# Designing a nanobody against a DNA polymerase beta domain protein

The target is a region of a bacterial DNA polymerase beta domain protein.

Target sequence: MQGDGTSILMKLAEKVRNKYPQARVWLFGSHARGTATKESDLDICVVLPEVHPDDRLAVSDMAWEIGFDCDVHVSTIVVSERNFEEGPVSSSPLVETIRTEGIAA

Starting nanobody: QVQLVESGGGSVQAGGSLRLSCAASGNISSDWRIGWFRQGPGKEREGVASIFLKYDYPYYTDSVKGRFTISQDNAKNTIYLQMNSLKPEDTAMYFCAGIDPRINPNGARSAFDYWGRGTQVTVSS

This is the structural model for those sequences.
């Protein structure tokens, strides 16, 4: 289970980094915890230096293509490096979950 | 309300070509993505190619890239899959499927709500 999620994580990270070389990409949620089922979403966090609306759309399209290839529902959240490392969002339940159980690409 | 009907399947020798058609009827909008899937003997159904209608933007899985071409004819509301350099491994039932991204924005096959009945492609060696 975790191995399948990890291989998909790496495929998405490669696609993302072709456009965003500085991107950090994390798998979290049930796939990272090892509790995923066939029906579980693959939860991915993409961290970029800056985030604009076009960046969210681009990552969403990449995730769609990986989902099509791998037959997995891929869910993405895109955050800025500042929000991931600093400020109020850095202490959010999302970032704490990633720090606790996340698998880095 | 949306119906997808495949045609164009058949038997060919390895190296040959076939063109599949997917005739769409009903309330399809340009925001839809249309995909071709296939299921070979003893195998799970897998994606082959897709097209984002609004942008005429194709996507291909690695196994068919360079050999297959997906296209659309807006006037006929039809999506095509041109299959060249066919191999015995391409033998499968081929399905046309549609997704309304307002209902389900994921690319997995379970996200596709509209399916044709399929058309058989057999490639002999």
């Amino acid at each position: 289970m975790q191995g399948d999620g990890t291989s998909i994580l790496m495929k998405l990270a490669e696609k993302v980094r072709n456009k965003y070389p500085q991107a950090r990409v994390w798998l979290f949620g049930s796939h990272a915890r090892g509790t995923a089922t066939k029906e579980s979403d693959l939860d991915i966090c993409v961290v970029l230096p800056e985030v604009h609306p076009d960046d969210r759309l681009a990552v969403s399209d990449m995730a769609w293509e990986i989902g099509f290839d791998c037959d997995v529902h891929v869910s993405t959240i895109v955050v800025s490096e500042r929000n991931f490392e600093e400020g109020p969002v850095s202490s959010s339940p999302l970032v704490e979950t990633i720090r606790t159980e996340g698998i880095a690409a | 309300q949306v119906q997808l009907v495949e045609s164009g399947g058949g038997s060919v020798q390895a190296g040959g070509s076939l063109r599949l058609s997917c005739a769409a009827s009903g309330n399809i909008s340009s925001d839809w993505r249309i995909g071709w899937f296939r299921q070979g003997p003893g195998k799970e159904r897998e994606g082959v190619a897709s097209i984002f209608l609004k942008y005429d933007y194709p996507y291909y899985t690695d196994s068919v890239k360079g050999r297959f071409t997906i296209s659309q004819d807006n006037a006929k509301n039809t999506i095509y899959l041109q299959m060249n350099s066919l191999k015995p491994e391409d033998t499968a039932m081929y399905f046309c499927a549609g997704i309304d991204p307002r209902i389900n924005p994921n690319g997995a096959r379970s996200a596709f709500d509209y399916w044709g009945r399929g058309t058989q492609v057999t490639v002999s060696s």

The site centres on a target helix carrying acidic Asp61, Glu65 and Asp69 alongside aromatic Trp64 and Phe68, followed by a loop bearing Asp71, Val72 and His73. Numbering runs sequentially along each chain and follows no antibody scheme.

All structures and outcomes here are computed predictions, not experimental measurements. Each mutant changes one binder residue in the incumbent, the best design so far, and is compared with it.

## 1. p.Asn106Lys

Asn106, in the binder's CDR3, makes a backbone hydrogen bond to target Trp64 and both touches and hydrogen-bonds to target His73. Would lysine here hurt binding?

Result: Yes, it is predicted to hurt. The mutant cannot be placed reliably on the target. A long, charged chain may be a poor substitute for the compact amide.

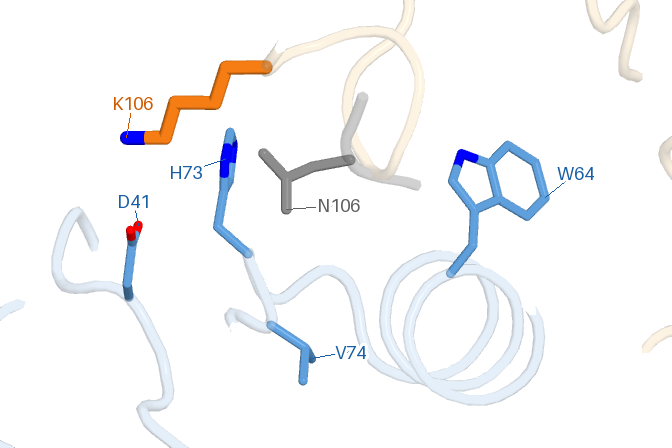
p.Asn106Lys overlaid on the incumbent's pose, with the old side chain gray, the new one orange and target Asp41, Trp64, His73 and Val74 blue. Here and below, any dashes link polar atoms that lie close in one sampled model; the text follows the consensus of the predictions, so the two can differ.

## 2. p.Asn104Leu

Binder Asn104, in CDR3, only grazes target His73. Does leucine reduce affinity?

Result: Yes, predicted affinity falls. No dependable binding geometry emerges, and so faint an original contact does not explain the loss.

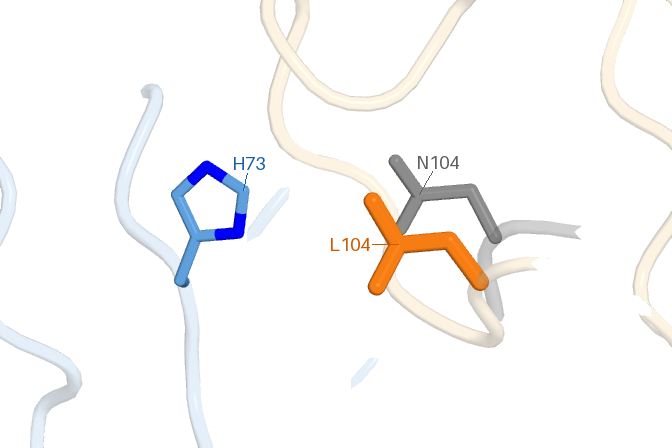
p.Asn104Leu beside target His73.

## 3. p.Tyr59Ile

In the binder's CDR2, Tyr59 lies against target Glu65, Phe68 and Asp69. How does isoleucine look for binding?

Result: Poor; modelled binding deteriorates. The mutant's placement is uncertain. A branched hydrocarbon may suit this acidic, aromatic patch less than a flat ring with a polar group.

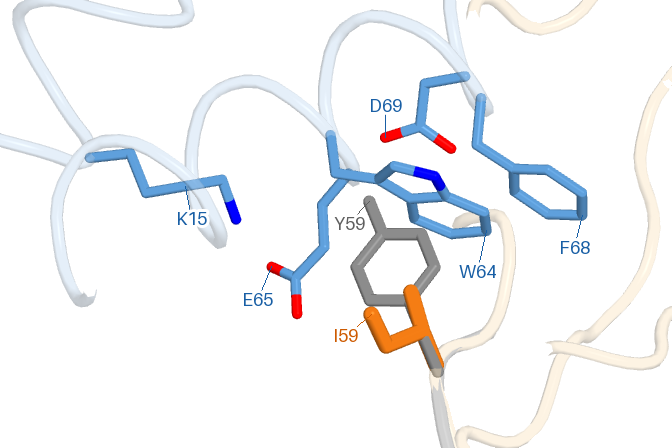
p.Tyr59Ile overlaid on the incumbent's pose, with target Lys15, Trp64, Glu65, Phe68 and Asp69.

## 4. p.Asn104Gly

Glycine removes the side chain of binder Asn104, which brushes target His73. Would that weaken the binder's hold?

Result: Yes, a weaker hold is predicted. The complex is too uncertain to interpret, though glycine may loosen a CDR3 shape that asparagine supports.

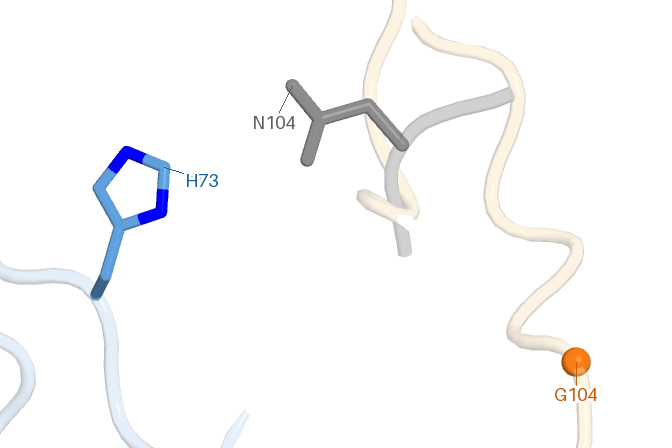
p.Asn104Gly overlaid on the incumbent's pose near target His73.

## 5. p.Arg33Trp

Arg33, in the binder's CDR1, forms a salt bridge with target Asp61 and rests against target Trp64. Does tryptophan reduce affinity?

Result: Yes, computed affinity drops. No trustworthy arrangement is found. The neutral, bulky ring cannot form a salt bridge, which probably contributes.

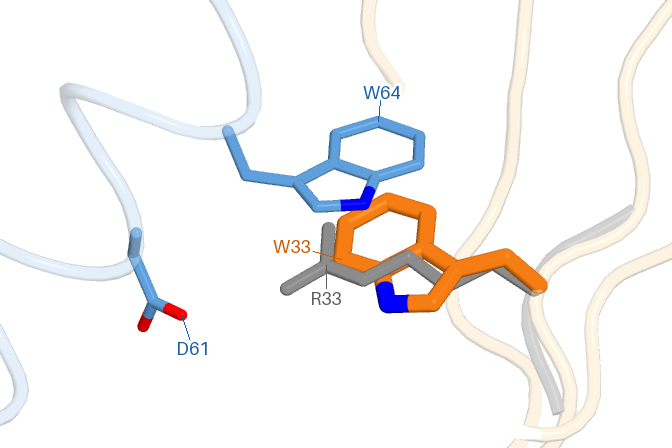
p.Arg33Trp overlaid on the incumbent's pose, with target Asp61 and Trp64.

## 6. p.Asn104Pro

How does proline look in place of binder Asn104, at the fringe of target His73?

Result: Unfavorable; predicted binding worsens, with no clear placement. Three very different replacements all lose, suggesting that asparagine helps shape the loop.

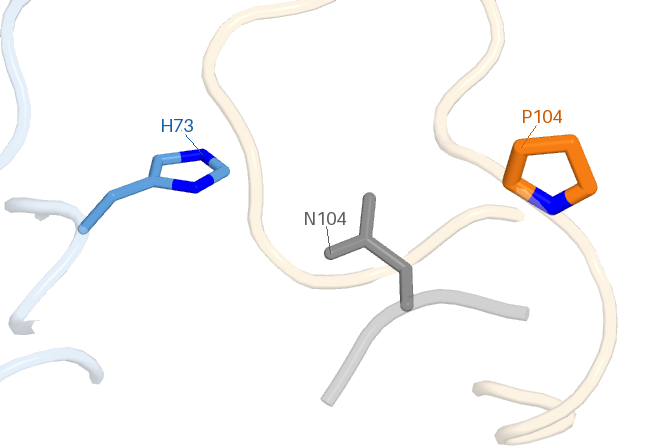
p.Asn104Pro overlaid on the incumbent's pose near target His73.

## 7. p.Ala111Leu

Binder Ala111, in CDR3, has only marginal contact with target His73. Would leucine hurt binding?

Result: Yes, it is expected to, and the starting design remains the incumbent. The mutant's contacts are unresolved; there may be too little room for a larger side chain.

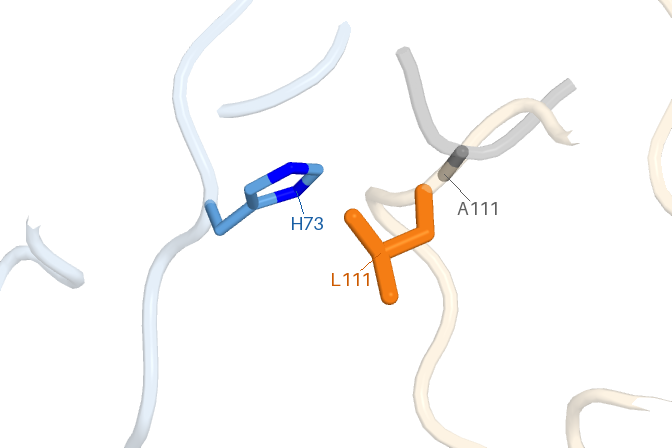
p.Ala111Leu beside target His73.

## 8. p.Tyr59His

Histidine puts a smaller ring where binder Tyr59 meets target Glu65, Phe68 and Asp69. Does it reduce affinity?

Result: No, it greatly raises predicted affinity, and this mutant becomes the incumbent. His59 keeps those contacts and adds a hydrogen bond to target Asp69, although binder Asn106 loses its hydrogen bond to target His73. Unlike isoleucine, histidine retains a flat ring, and it probably positions a donor better than tyrosine does.

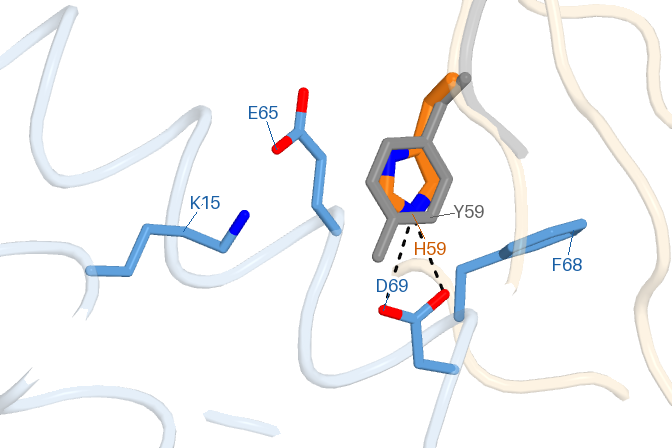
p.Tyr59His among target Lys15, Glu65, Phe68 and Asp69.

## 9. p.Tyr57Lys

Binder Tyr57, in CDR2, just reaches target Glu65. How does lysine look for binding?

Result: Promising: modelled binding improves, and the new incumbent carries both Lys57 and His59. Lys57 forms salt bridges with target Asp61 and Glu65. These acids lie one helical turn apart, which likely lets a single flexible, positive side chain serve both.

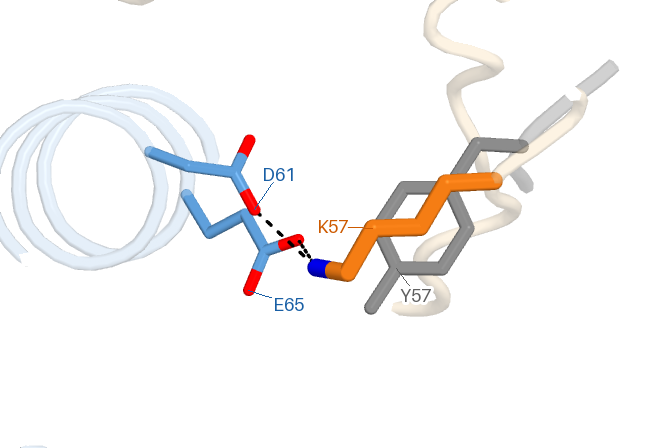
p.Tyr57Lys with target Asp61 and Glu65.

## 10. p.Ala108Ile

In the incumbent's CDR3, Ala108 nestles against target Asp71 and Val72. Would isoleucine hurt binding?

Result: Yes, it is predicted to hurt badly. Ile108 touches the same residues, so the contacts alone do not explain the drop. Its bulk may hinder a close approach to the target loop.

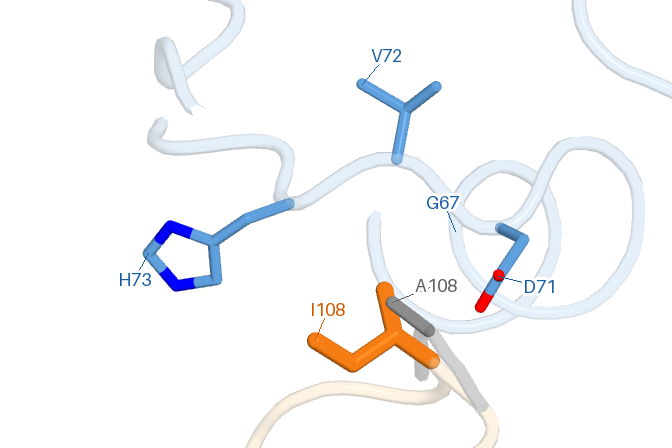
p.Ala108Ile with target Gly67, Asp71, Val72 and His73.

## 11. p.Arg33Met

Binder Arg33 pairs with target Asp61 and leans on target Trp64. Does methionine reduce affinity?

Result: Yes, computed affinity falls sharply. Met33 still meets Trp64, but the salt bridge is gone, as is the one between binder Lys57 and target Asp61. Nonpolar contact alone seems insufficient here.

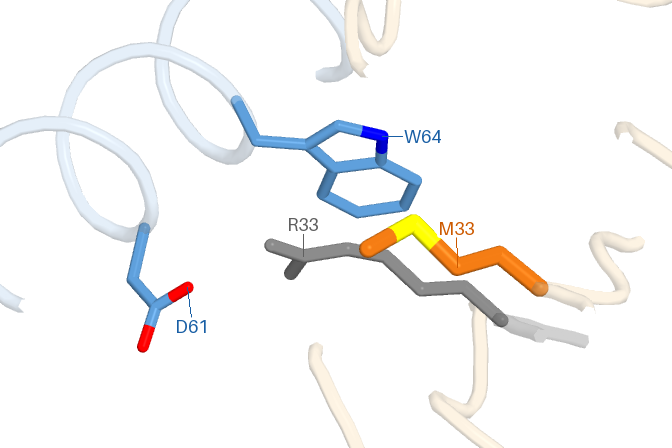
p.Arg33Met with target Asp61 and Trp64.

## 12. p.Phe52Tyr

Binder Phe52, in CDR2, skims target Asp61. How does tyrosine look for binding?

Result: Unremarkable, with predicted binding about the same, so the incumbent stays. Tyr52 makes equally light contact, and its hydroxyl apparently finds no useful partner.

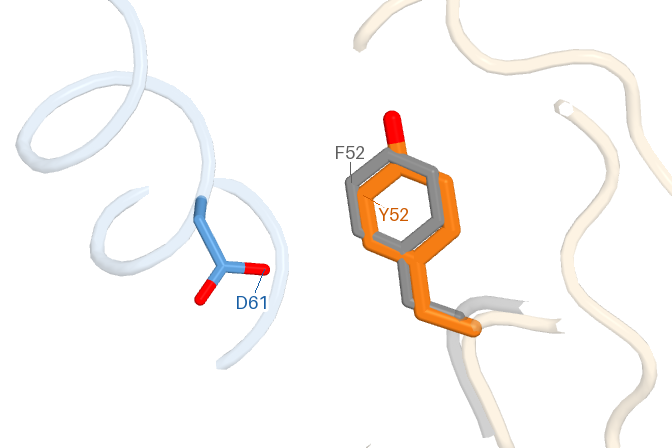
p.Phe52Tyr beside target Asp61.

## 13. p.Ala108Tyr

Would binding suffer if tyrosine replaces binder Ala108, which sits against target Asp71 and Val72?

Result: Yes, a large loss is predicted. Tyr108 leaves those loop residues and contacts target Trp64 instead. Together with the isoleucine mutant, this suggests that the position needs a small side chain.

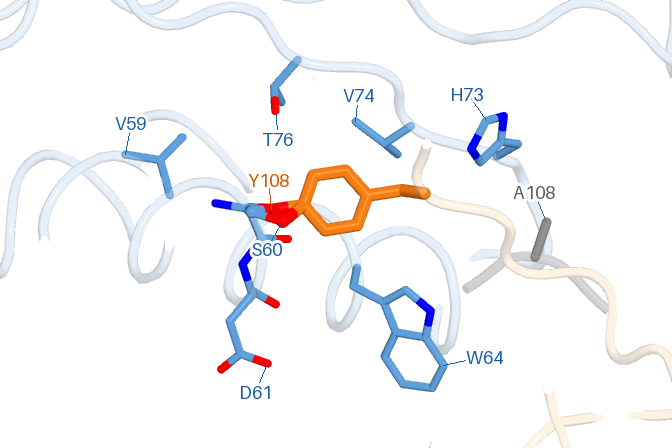
p.Ala108Tyr with the incumbent overlaid on the new pose, near target residues including Asp61, Trp64, His73 and Val74.

## 14. p.Arg33His

Does affinity drop when histidine replaces binder Arg33, the partner of target Asp61 and Trp64?

Result: Yes, modelled affinity drops. His33 keeps the Trp64 contact but makes no salt bridge, probably because histidine is shorter and mostly uncharged.

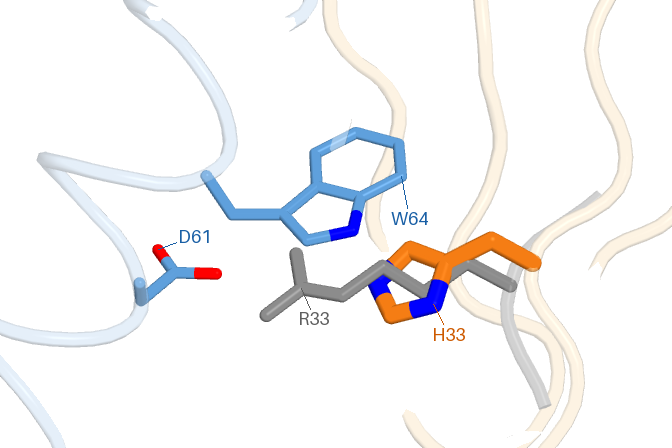
p.Arg33His with target Asp61 and Trp64.

## 15. p.Ser110Arg

Ser110, in the incumbent's CDR3, lightly contacts target Asp71. How does arginine look for binding?

Result: Very poor; predicted binding deteriorates steeply. Arg110 lies against target Glu39 and hydrogen-bonds to its backbone, while binder Asn106 loses its backbone hydrogen bond to target Trp64. Accommodating the long side chain may pull CDR3 out of position.

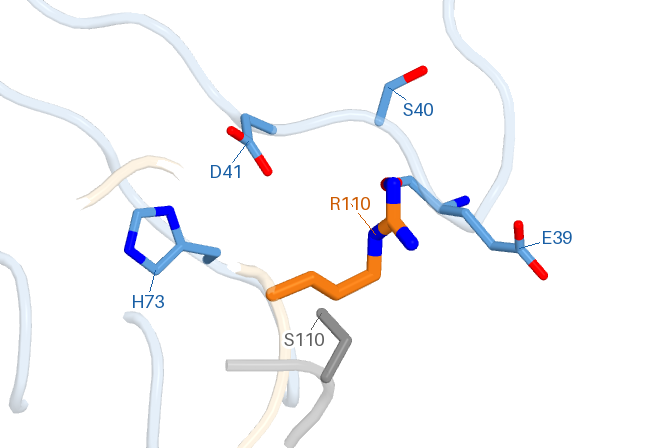
p.Ser110Arg with the incumbent overlaid on the new pose, near target Glu39, Ser40, Asp41 and His73.

## 16. p.Tyr55Phe

Binder Tyr55, in CDR2, rests on target Leu57. Would phenylalanine hurt binding?

Result: No, little effect is predicted, and the mutation is not kept. The Leu57 contact thins, while binder Asn106 gains a hydrogen bond to the backbone of target Val74. These changes may be minor or may cancel.

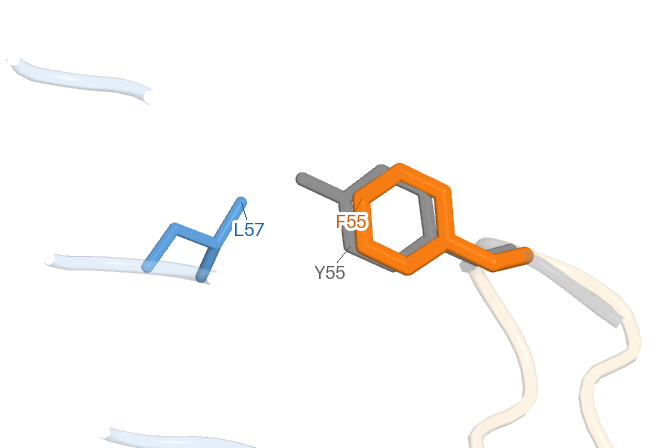
p.Tyr55Phe beside target Leu57.

## 17. p.Arg33Leu

Binder Arg33 offers charge to target Asp61 and a contact surface to target Trp64. Does leucine reduce affinity?

Result: Yes, expected affinity is far lower, and the binder has no reliable placement. As with the other replacements here, loss of the positive charge is a likely cause.

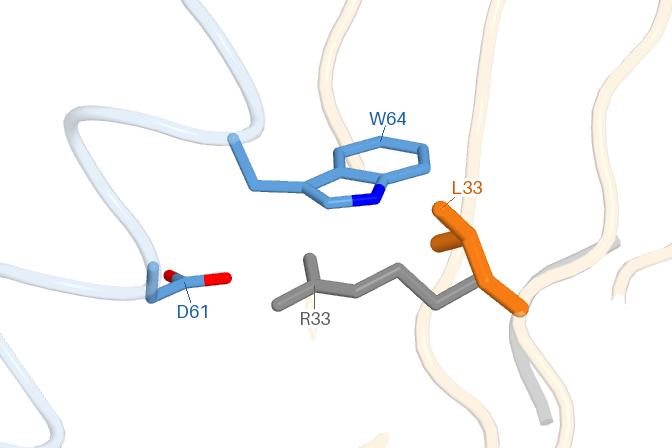
p.Arg33Leu overlaid on the incumbent's pose, with target Asp61 and Trp64.

## 18. p.Arg109Lys

Binder Arg109, in CDR3, holds target Asp71 through close contact, a backbone hydrogen bond and a salt bridge. How does lysine look?

Result: Neutral, with computed binding essentially unchanged, so the incumbent stands. Lys109 preserves all these interactions, suggesting that either positive side chain serves.

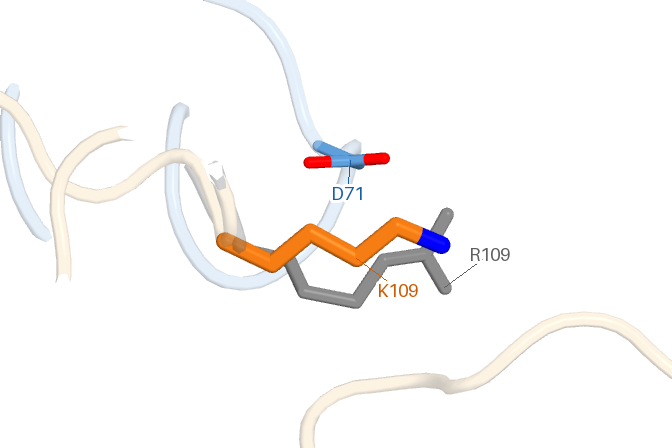
p.Arg109Lys beside target Asp71.

## The best design and what the target wants

The best design carries p.Tyr59His and p.Tyr57Lys. It has a confidently modelled interface and is predicted to bind far better than the start.

Final sequence: QVQLVESGGGSVQAGGSLRLSCAASGNISSDWRIGWFRQGPGKEREGVASIFLKYDKPHYTDSVKGRFTISQDNAKNTIYLQMNSLKPEDTAMYFCAGIDPRINPNGARSAFDYWGRGTQVTVSS

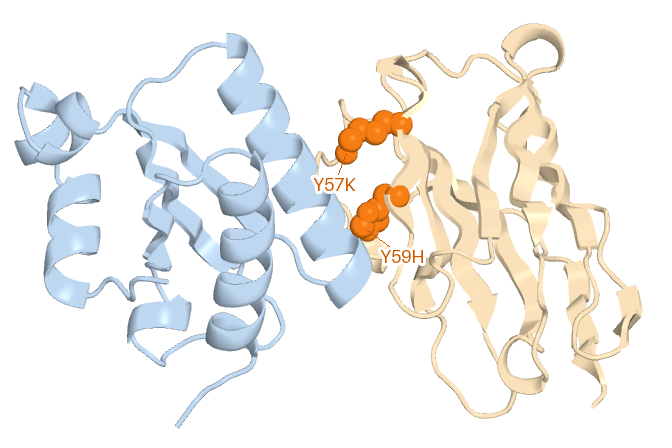
The final complex, with the target pale blue, the binder pale orange and the mutated side chains, Lys57 and His59, as orange spheres.

The predictions favor a binder that answers the target's acids with well-placed charges and donors: Arg33 for target Asp61, Lys57 for target Asp61 and Glu65, His59 for target Asp69, and arginine or lysine at 109 for target Asp71. Binder Phe37, Ser50, Thr61 and Phe112 together cover target Trp64 and Phe68, though no mutant tests them.

In CDR3, the predictions favor keeping asparagine at 104 and 106 and small side chains at 108, 110 and 111. Binder positions 52 and 55 accept either phenylalanine or tyrosine. The main changes to avoid are removing the charge at 33, putting a branched hydrocarbon at 59 and enlarging the small CDR3 residues, even with a positive side chain that seems suited to this acidic site.